# Editing a nanobody against an N-acetyltransferase

The target is an N-acetyltransferase from *Phenylobacterium* sp.: MVAPEPAAGQTVNAARVISANFTLTPLCLPDRQDLFDHLSDPETVAFMDIEPMADLAAADAMIGWANKLLASGGGLWWAIRDQDAAFVGTAGFAGLVRERGSRGEVSYNVVRSRWRRGVMAEVLPALLDYGFGMLGLRRIEATVTPGNLASAALLERFGFQREATLRDHAFWKGRYWDQWLYARLAP

The starting nanobody, numbered sequentially: QVQLQESGGGLVQAGGSLRLSCAASGHTLSRYIMGWFRQAPGKEREFVGAIGRKGSVTSYADSVKDRFTISRDNAKNTVYLEMNNLKPEDTAVYYCAARGRRRGAVWNPESWDYWGQGTQVTVSS

Modelled complex:
Amino acid sequence: MVAPEPAAGQTVNAARVISANFTLTPLCLPDRQDLFDHLSDPETVAFMDIEPMADLAAADAMIGWANKLLASGGGLWWAIRDQDAAFVGTAGFAGLVRERGSRGEVSYNVVRSRWRRGVMAEVLPALLDYGFGMLGLRRIEATVTPGNLASAALLERFGFQREATLRDHAFWKGRYWDQWLYARLAP
Amino acid sequence: QVQLQESGGGLVQAGGSLRLSCAASGHTLSRYIMGWFRQAPGKEREFVGAIGRKGSVTSYADSVKDRFTISRDNAKNTVYLEMNNLKPEDTAVYYCAARGRRRGAVWNPESWDYWGQGTQVTVSS
Repeated sequence: MVAPEPAAGQTVNAARVISANFTLTPLCLPDRQDLFDHLSDPETVAFMDIEPMADLAAADAMIGWANKLLASGGGLWWAIRDQDAAFVGTAGFAGLVRERGSRGEVSYNVVRSRWRRGVMAEVLPALLDYGFGMLGLRRIEATVTPGNLASAALLERFGFQREATLRDHAFWKGRYWDQWLYARLAP
Repeated sequence: QVQLQESGGGLVQAGGSLRLSCAASGHTLSRYIMGWFRQAPGKEREFVGAIGRKGSVTSYADSVKDRFTISRDNAKNTVYLEMNNLKPEDTAVYYCAARGRRRGAVWNPESWDYWGQGTQVTVSS
């Protein structure tokens, strides 16, 4: 039977991650409008495995997914906000494996107006501290759609190594896509 | 060998606040992830919260979320637990813990290398 190992009497807990300029809090219903505005932009989702959001119901569905992820112990998904509480993106861990391994996948997306402004250069190290320290992961993975050179460069800057090209790994927008598999081990 | 000493426990009325401290001798706590656990009579030791080496990452049990805050002052070699809006269910012995090299999720007591002797917190209704 393949199931996540039960936590030692506790689920994956809601947590805050704080960096110098950003606060990450679990994605929740008050984020719905900002989430919709963010992910309805076709440029924002160009390298993501989703279509641009068509309505607020799509944002509610993602928030529901994040709540189920947390409740099941399978991961944790955050909204990222700056010092003025302005929404700047989302990030999280999913696919947590704790039996015969200790790993998870990190993902992130930043609102288009904040691209190339150092958001993830500040946030990613804090996410890694959380994953390796608080979650106790041995291995953190990330998949990058080929062509997303900014994400690849960011991951490499913070010690991820490209381990493989996963051919036809994902299907979206009417076709199959390769994915670059990146990983970093606990220090 | 890290020796941890908790202080600040006591009796407080429901709705009140209390601040616990955890200090170490002989070692610099800045190298450790620090945590708080609690144990009520007849119950297993329960995770309360943890704070990363630099203080930028925290994790809390759902039962104390938004009421308790962990902080650290590495210059004073001390970790704090600020407890607000206390409830009778918070009554327990509170333990400070330190983790250097062990692995695993912070909510598992077996993931921690060193423990204090505990301080009693009693919340009256």

All structures and outcomes here are computer predictions, not measurements.

## A105Q

Binder A105, in CDR3, only grazes target M134, L135 and G136. Say we introduce A105Q: gain, loss or no real change in predicted binding?

No real change. Glutamine rests against target R98 and L135, and binder D62 gains a hydrogen bond to target N13, without evident benefit. The starting design remains the baseline.

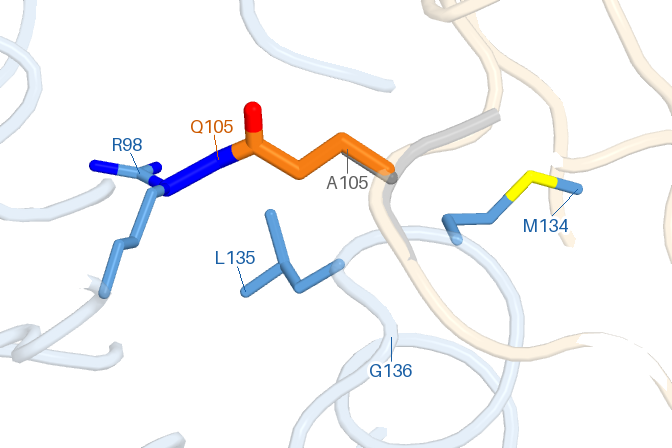
A105Q, with the old side chain gray, the new one orange, and target R98, M134, L135 and G136 blue. Dashes in these pictures mark polar contacts in a single prediction; the text counts only contacts that most of the models share.

## R103W

Binder R103, in CDR3, sits near another positive charge, target R138. What's the verdict on R103W?

Unfavourable, with weaker predicted binding. The design has no reliable placement, and the contacts don't explain why removing an apparent repulsion hurts. Arginine stays.

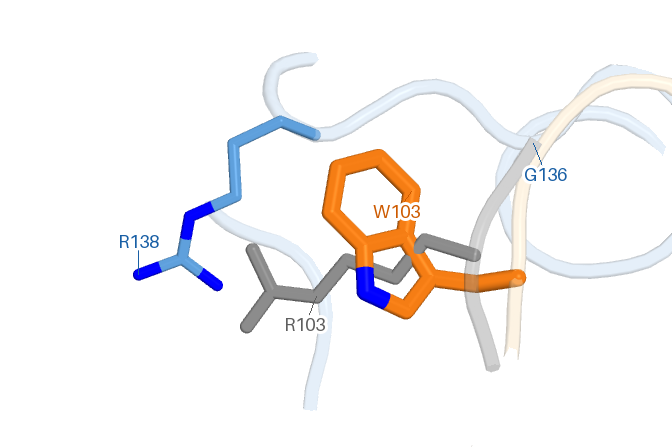
R103W laid onto the earlier pose, beside target G136 and R138.

## I33Y

Binder I33, in CDR1, lies against target G133. Is the I33Y design predicted to bind more tightly or more loosely?

More tightly, and it becomes the baseline. Tyrosine keeps that contact, reaches target M134, and hydrogen-bonds to the side chain and backbone of target D129. Its ring and hydroxyl probably suit a spot offering both packing and polar partners.

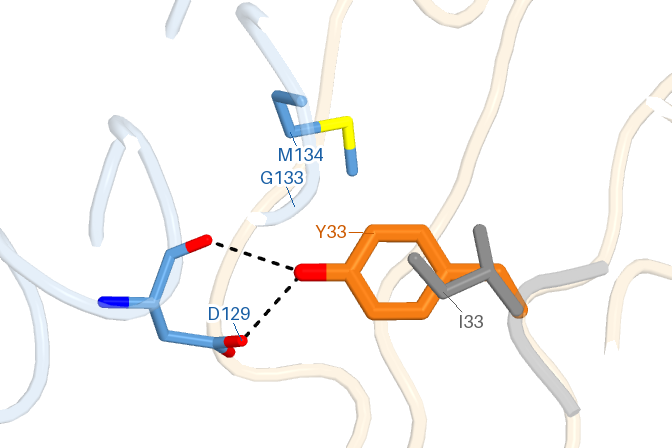
I33Y with target D129, G133 and M134.

## V106I

Binder V106, in CDR3, nestles against target M134, and their backbones hydrogen-bond. What is V106I likely to do?

Greatly diminish predicted binding, so valine stays. No convincing complex emerges, suggesting too little room for even one more carbon.

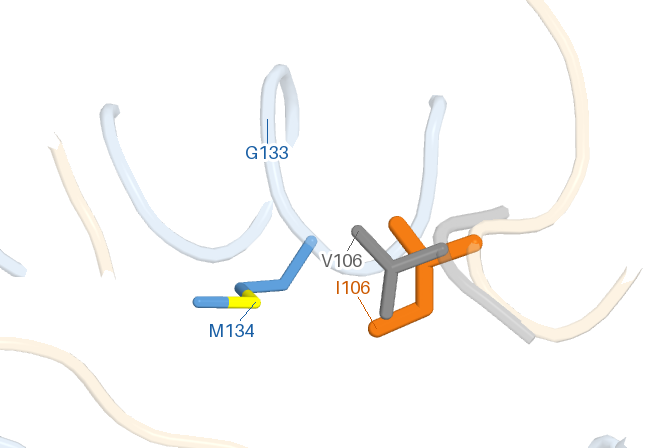
V106I laid onto the earlier pose, beside target G133 and M134.

## Y33F, G52E and W107Y

Binder Y33 bonds to target D129, G52 in CDR2 brushes target M134, and W107 in CDR3 contacts target Q10, T11 and L135. Do Y33F, G52E and W107Y together strengthen predicted binding?

No, it weakens sharply, and all three are dropped. The placement is uncertain. Losing the hydroxyl at 33, putting charge near M134 or shrinking the ring at 107 could each contribute.

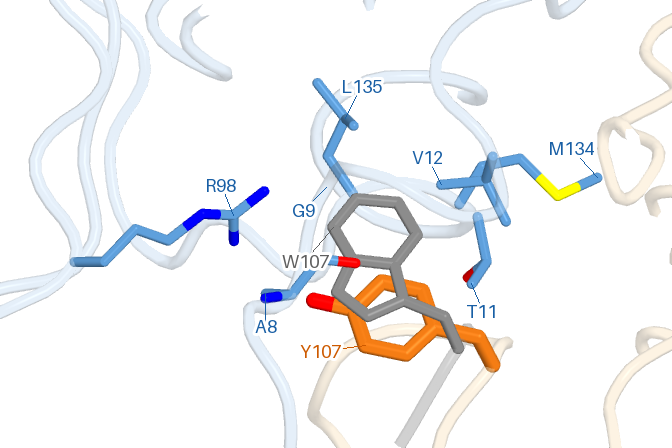
W107Y with target residues including T11, V12 and L135.

## S56R

Binder S56, in CDR2, pairs backbone to backbone with target I18. If we make S56R, does predicted binding rise, fall or hold?

It holds about level, and the baseline stands. Arginine keeps the pairing, touches target I18 and A126, and forms a salt bridge with target D129. The cost of immobilising a flexible side chain may offset these additions.

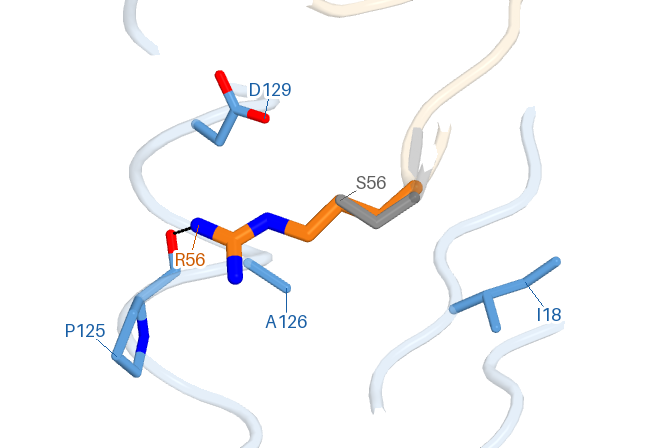
S56R with target I18, A126 and D129.

## A105Y

Binder A105 now skims target R98, M134, L135 and G136. How does A105Y fare?

Very unfavourably, with much weaker predicted binding, and it is set aside. The design finds no dependable pose, perhaps because the ring cannot fit as this baseline sits on the target.

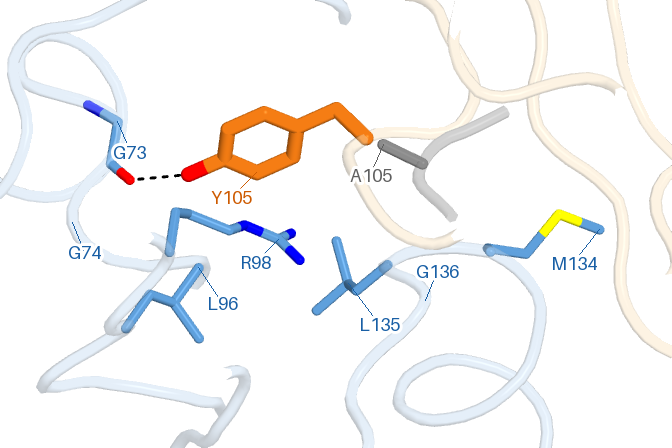
A105Y with target residues including R98, M134 and L135.

## I51V, S56E and P109I

Binder I51 in CDR2 grazes target M134, S56 pairs with target I18, and P109 in CDR3 brushes target A8. Do I51V, S56E and P109I make a tighter or looser predicted binder?

Looser, so none is kept. V51 still grazes M134, while I109 has no lasting contact. E56 keeps its pairing but approaches the negative target D129, which gains a salt bridge with binder R53. Repulsion from E56 is plausible, though no edit is isolated.

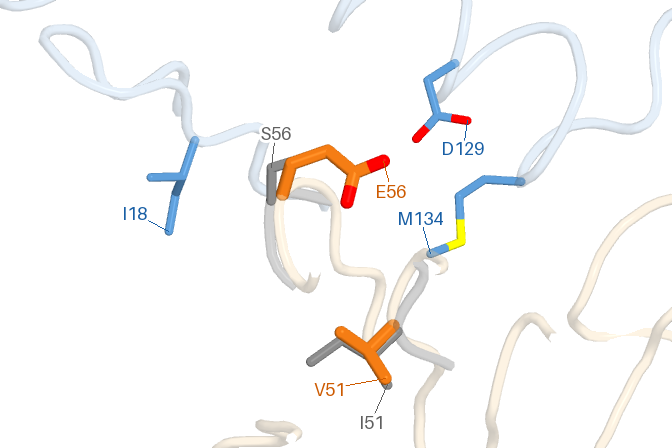
S56E and I51V with target I18, D129 and M134.

## N108I

Binder N108, in CDR3, scarcely reaches target A8. What is N108I expected to do to binding?

Likely nothing, and the baseline stays. Isoleucine makes no consistent contact, suggesting this side chain matters little. Binder Y60 swaps its backbone hydrogen bond from target A14 to N13.

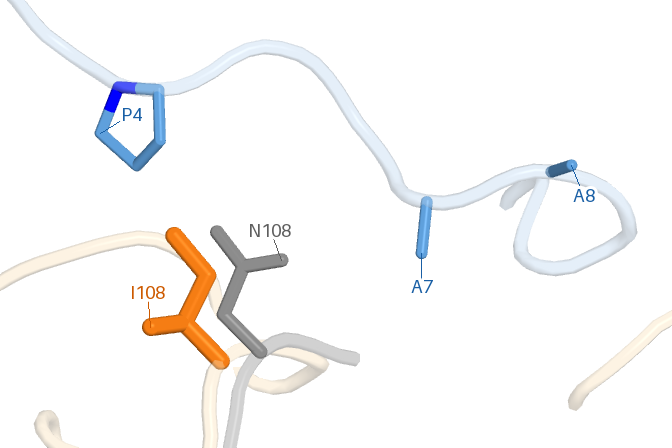
N108I with target P4, A7 and A8.

## I51R

Binder I51 has only marginal contact with target M134. Does I51R bring stronger predicted binding?

No, it weakens, and isoleucine stays. Arginine hardly touches M134 either. Binder D62 and W107 gain contacts, but Y60 loses its bond to target A14 and R103 nears the positive target R138, so the harm may be indirect.

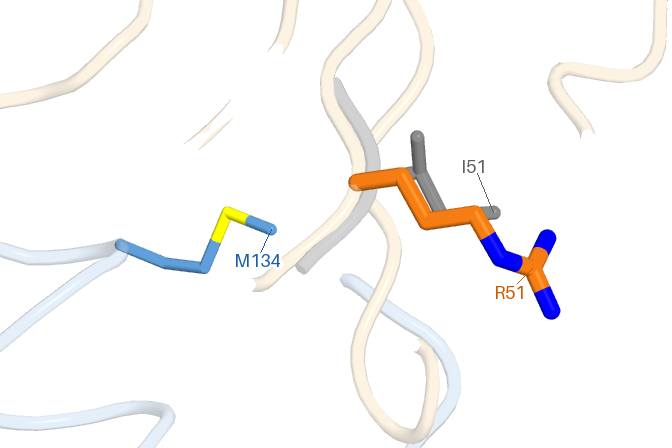
I51R with target M134.

## W107A

Binder W107 leans on target Q10, T11 and L135. Suppose we make W107A: gain, loss or no change in predicted binding?

A large loss, so the edit is discarded. No trustworthy pose remains, probably because alanine removes the ring's packing and offers nothing in exchange.

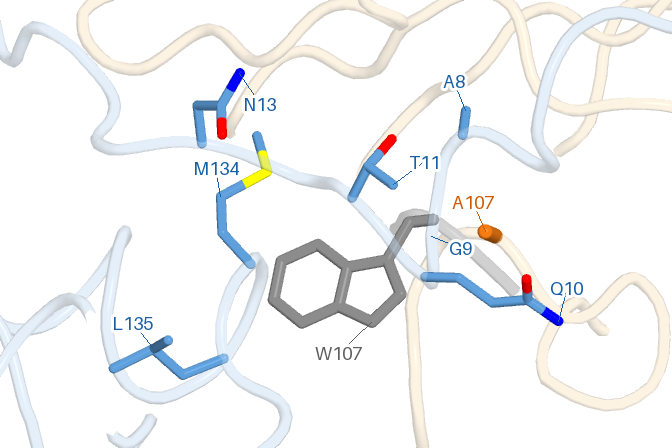
W107A with target residues including Q10, T11 and L135.

## G104Y

Binder G104, in CDR3, lightly touches target G133 through G136. What's the verdict on G104Y?

Unfavourable: predicted binding weakens, and glycine stays. Tyrosine meets target P4, but the nanobody shifts and binder Y60 loses its bond to target A14. The loop may need glycine's small size or flexibility.

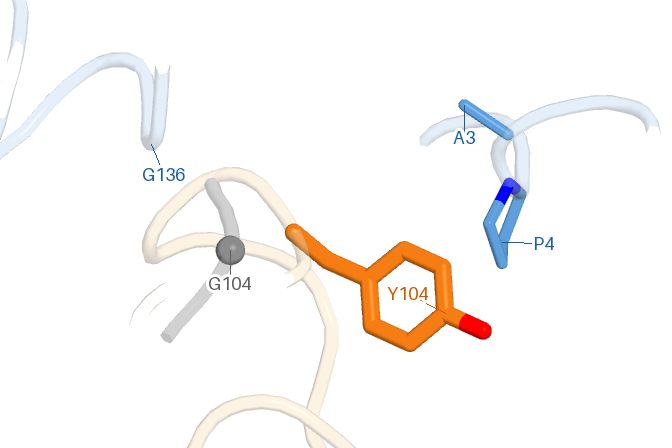
G104Y with target A3, P4 and G136.

## A50V

Binder A50, in CDR2, sits against target M134. Is A50V tighter or looser in the prediction?

Far looser, so alanine is retained. The design cannot be placed with confidence, and valine's branches probably crowd M134.

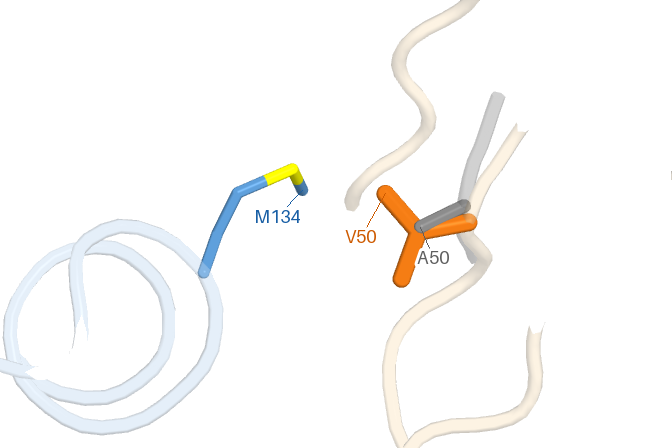
A50V with target M134.

## S56R, V57I and A105Y

Binder S56 pairs with target I18, neighbouring V57 contacts target V17, D129, Y130 and M134, and A105 skims target R98 and M134 through G136. What are S56R, V57I and A105Y likely to do together?

Enhance predicted binding, making this the baseline. R56 keeps its pairing and bonds to target S19's backbone, I57 retains valine's partners, and Y105 contacts target Q10, R98 and L135, hydrogen-bonding to R98. The nanobody shifts: its S59 replaces Y60 and K65 in engaging target A14.

Alone, S56R is neutral and A105Y very harmful, so the shift may make room for tyrosine. V57I is never tried alone, and no single edit can take the credit.

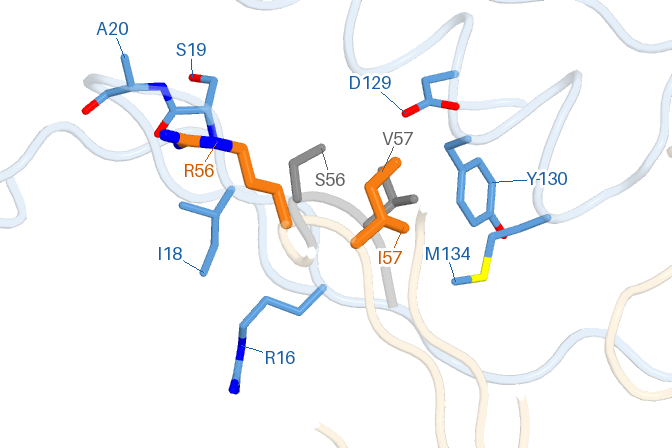
V57I and S56R with target residues including I18, S19, Y130 and M134.

## W107N

Binder W107 now contacts target T11, V12, N13 and L135, hydrogen-bonding to T11's backbone. Does W107N strengthen predicted binding?

Yes, and it is kept. Asparagine hydrogen-bonds to target T11 and the backbone of target A8. Binder G104 and Y105 gain bonds to the backbones of target G136 and N13 respectively, though Y105 stops packing against Q10 and R98. Polar bonds may replace the ring in a way alanine cannot, although W107A is tested on a different baseline.

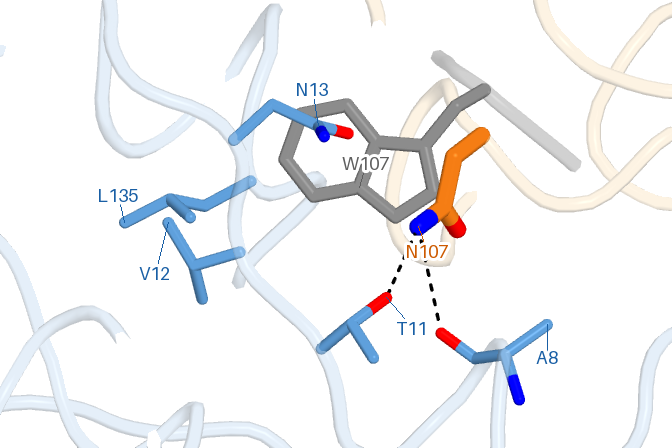
W107N with target A8, T11, V12, N13 and L135.

## The design with I33Y, S56R, V57I, A105Y and W107N

This is the best design overall, with a confidently modelled interface and far better predicted binding than the start: QVQLQESGGGLVQAGGSLRLSCAASGHTLSRYYMGWFRQAPGKEREFVGAIGRKGRITSYADSVKDRFTISRDNAKNTVYLEMNNLKPEDTAVYYCAARGRRRGYVNNPESWDYWGQGTQVTVSS

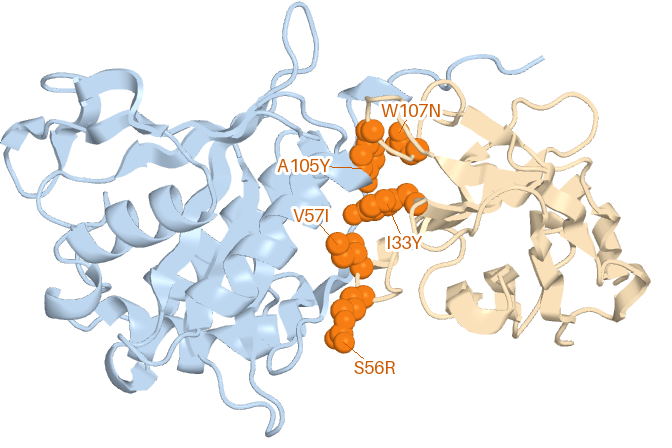
The final complex, target pale blue and binder pale orange, with side chains that differ from the start as orange spheres.

## What does this target want from a binder?

The predictions favour a close fit around target M134, supplied by binder Y33, A50, I57, Y105 and V106. Position 33 benefits from a ring whose hydroxyl reaches target D129, while 50 and 106 prefer alanine and valine to slightly larger side chains. Tyrosine at 105 is favoured only alongside R56 and I57, and in that setting a small hydrogen-bonding asparagine at 107 beats tryptophan.

Backbone hydrogen bonds frame this patch, joining binder 56, 58, 104 and 106 to target I18, R16, G136 and M134 respectively. Binder arginines add polar contacts, R53 with target D129 and R99 with target G133.

The predictions argue against added bulk at binder 50, 104 and 106, arginine at 51, tryptophan at 103 and alanine at 107. More tentatively, they disfavour negative charge near target D129.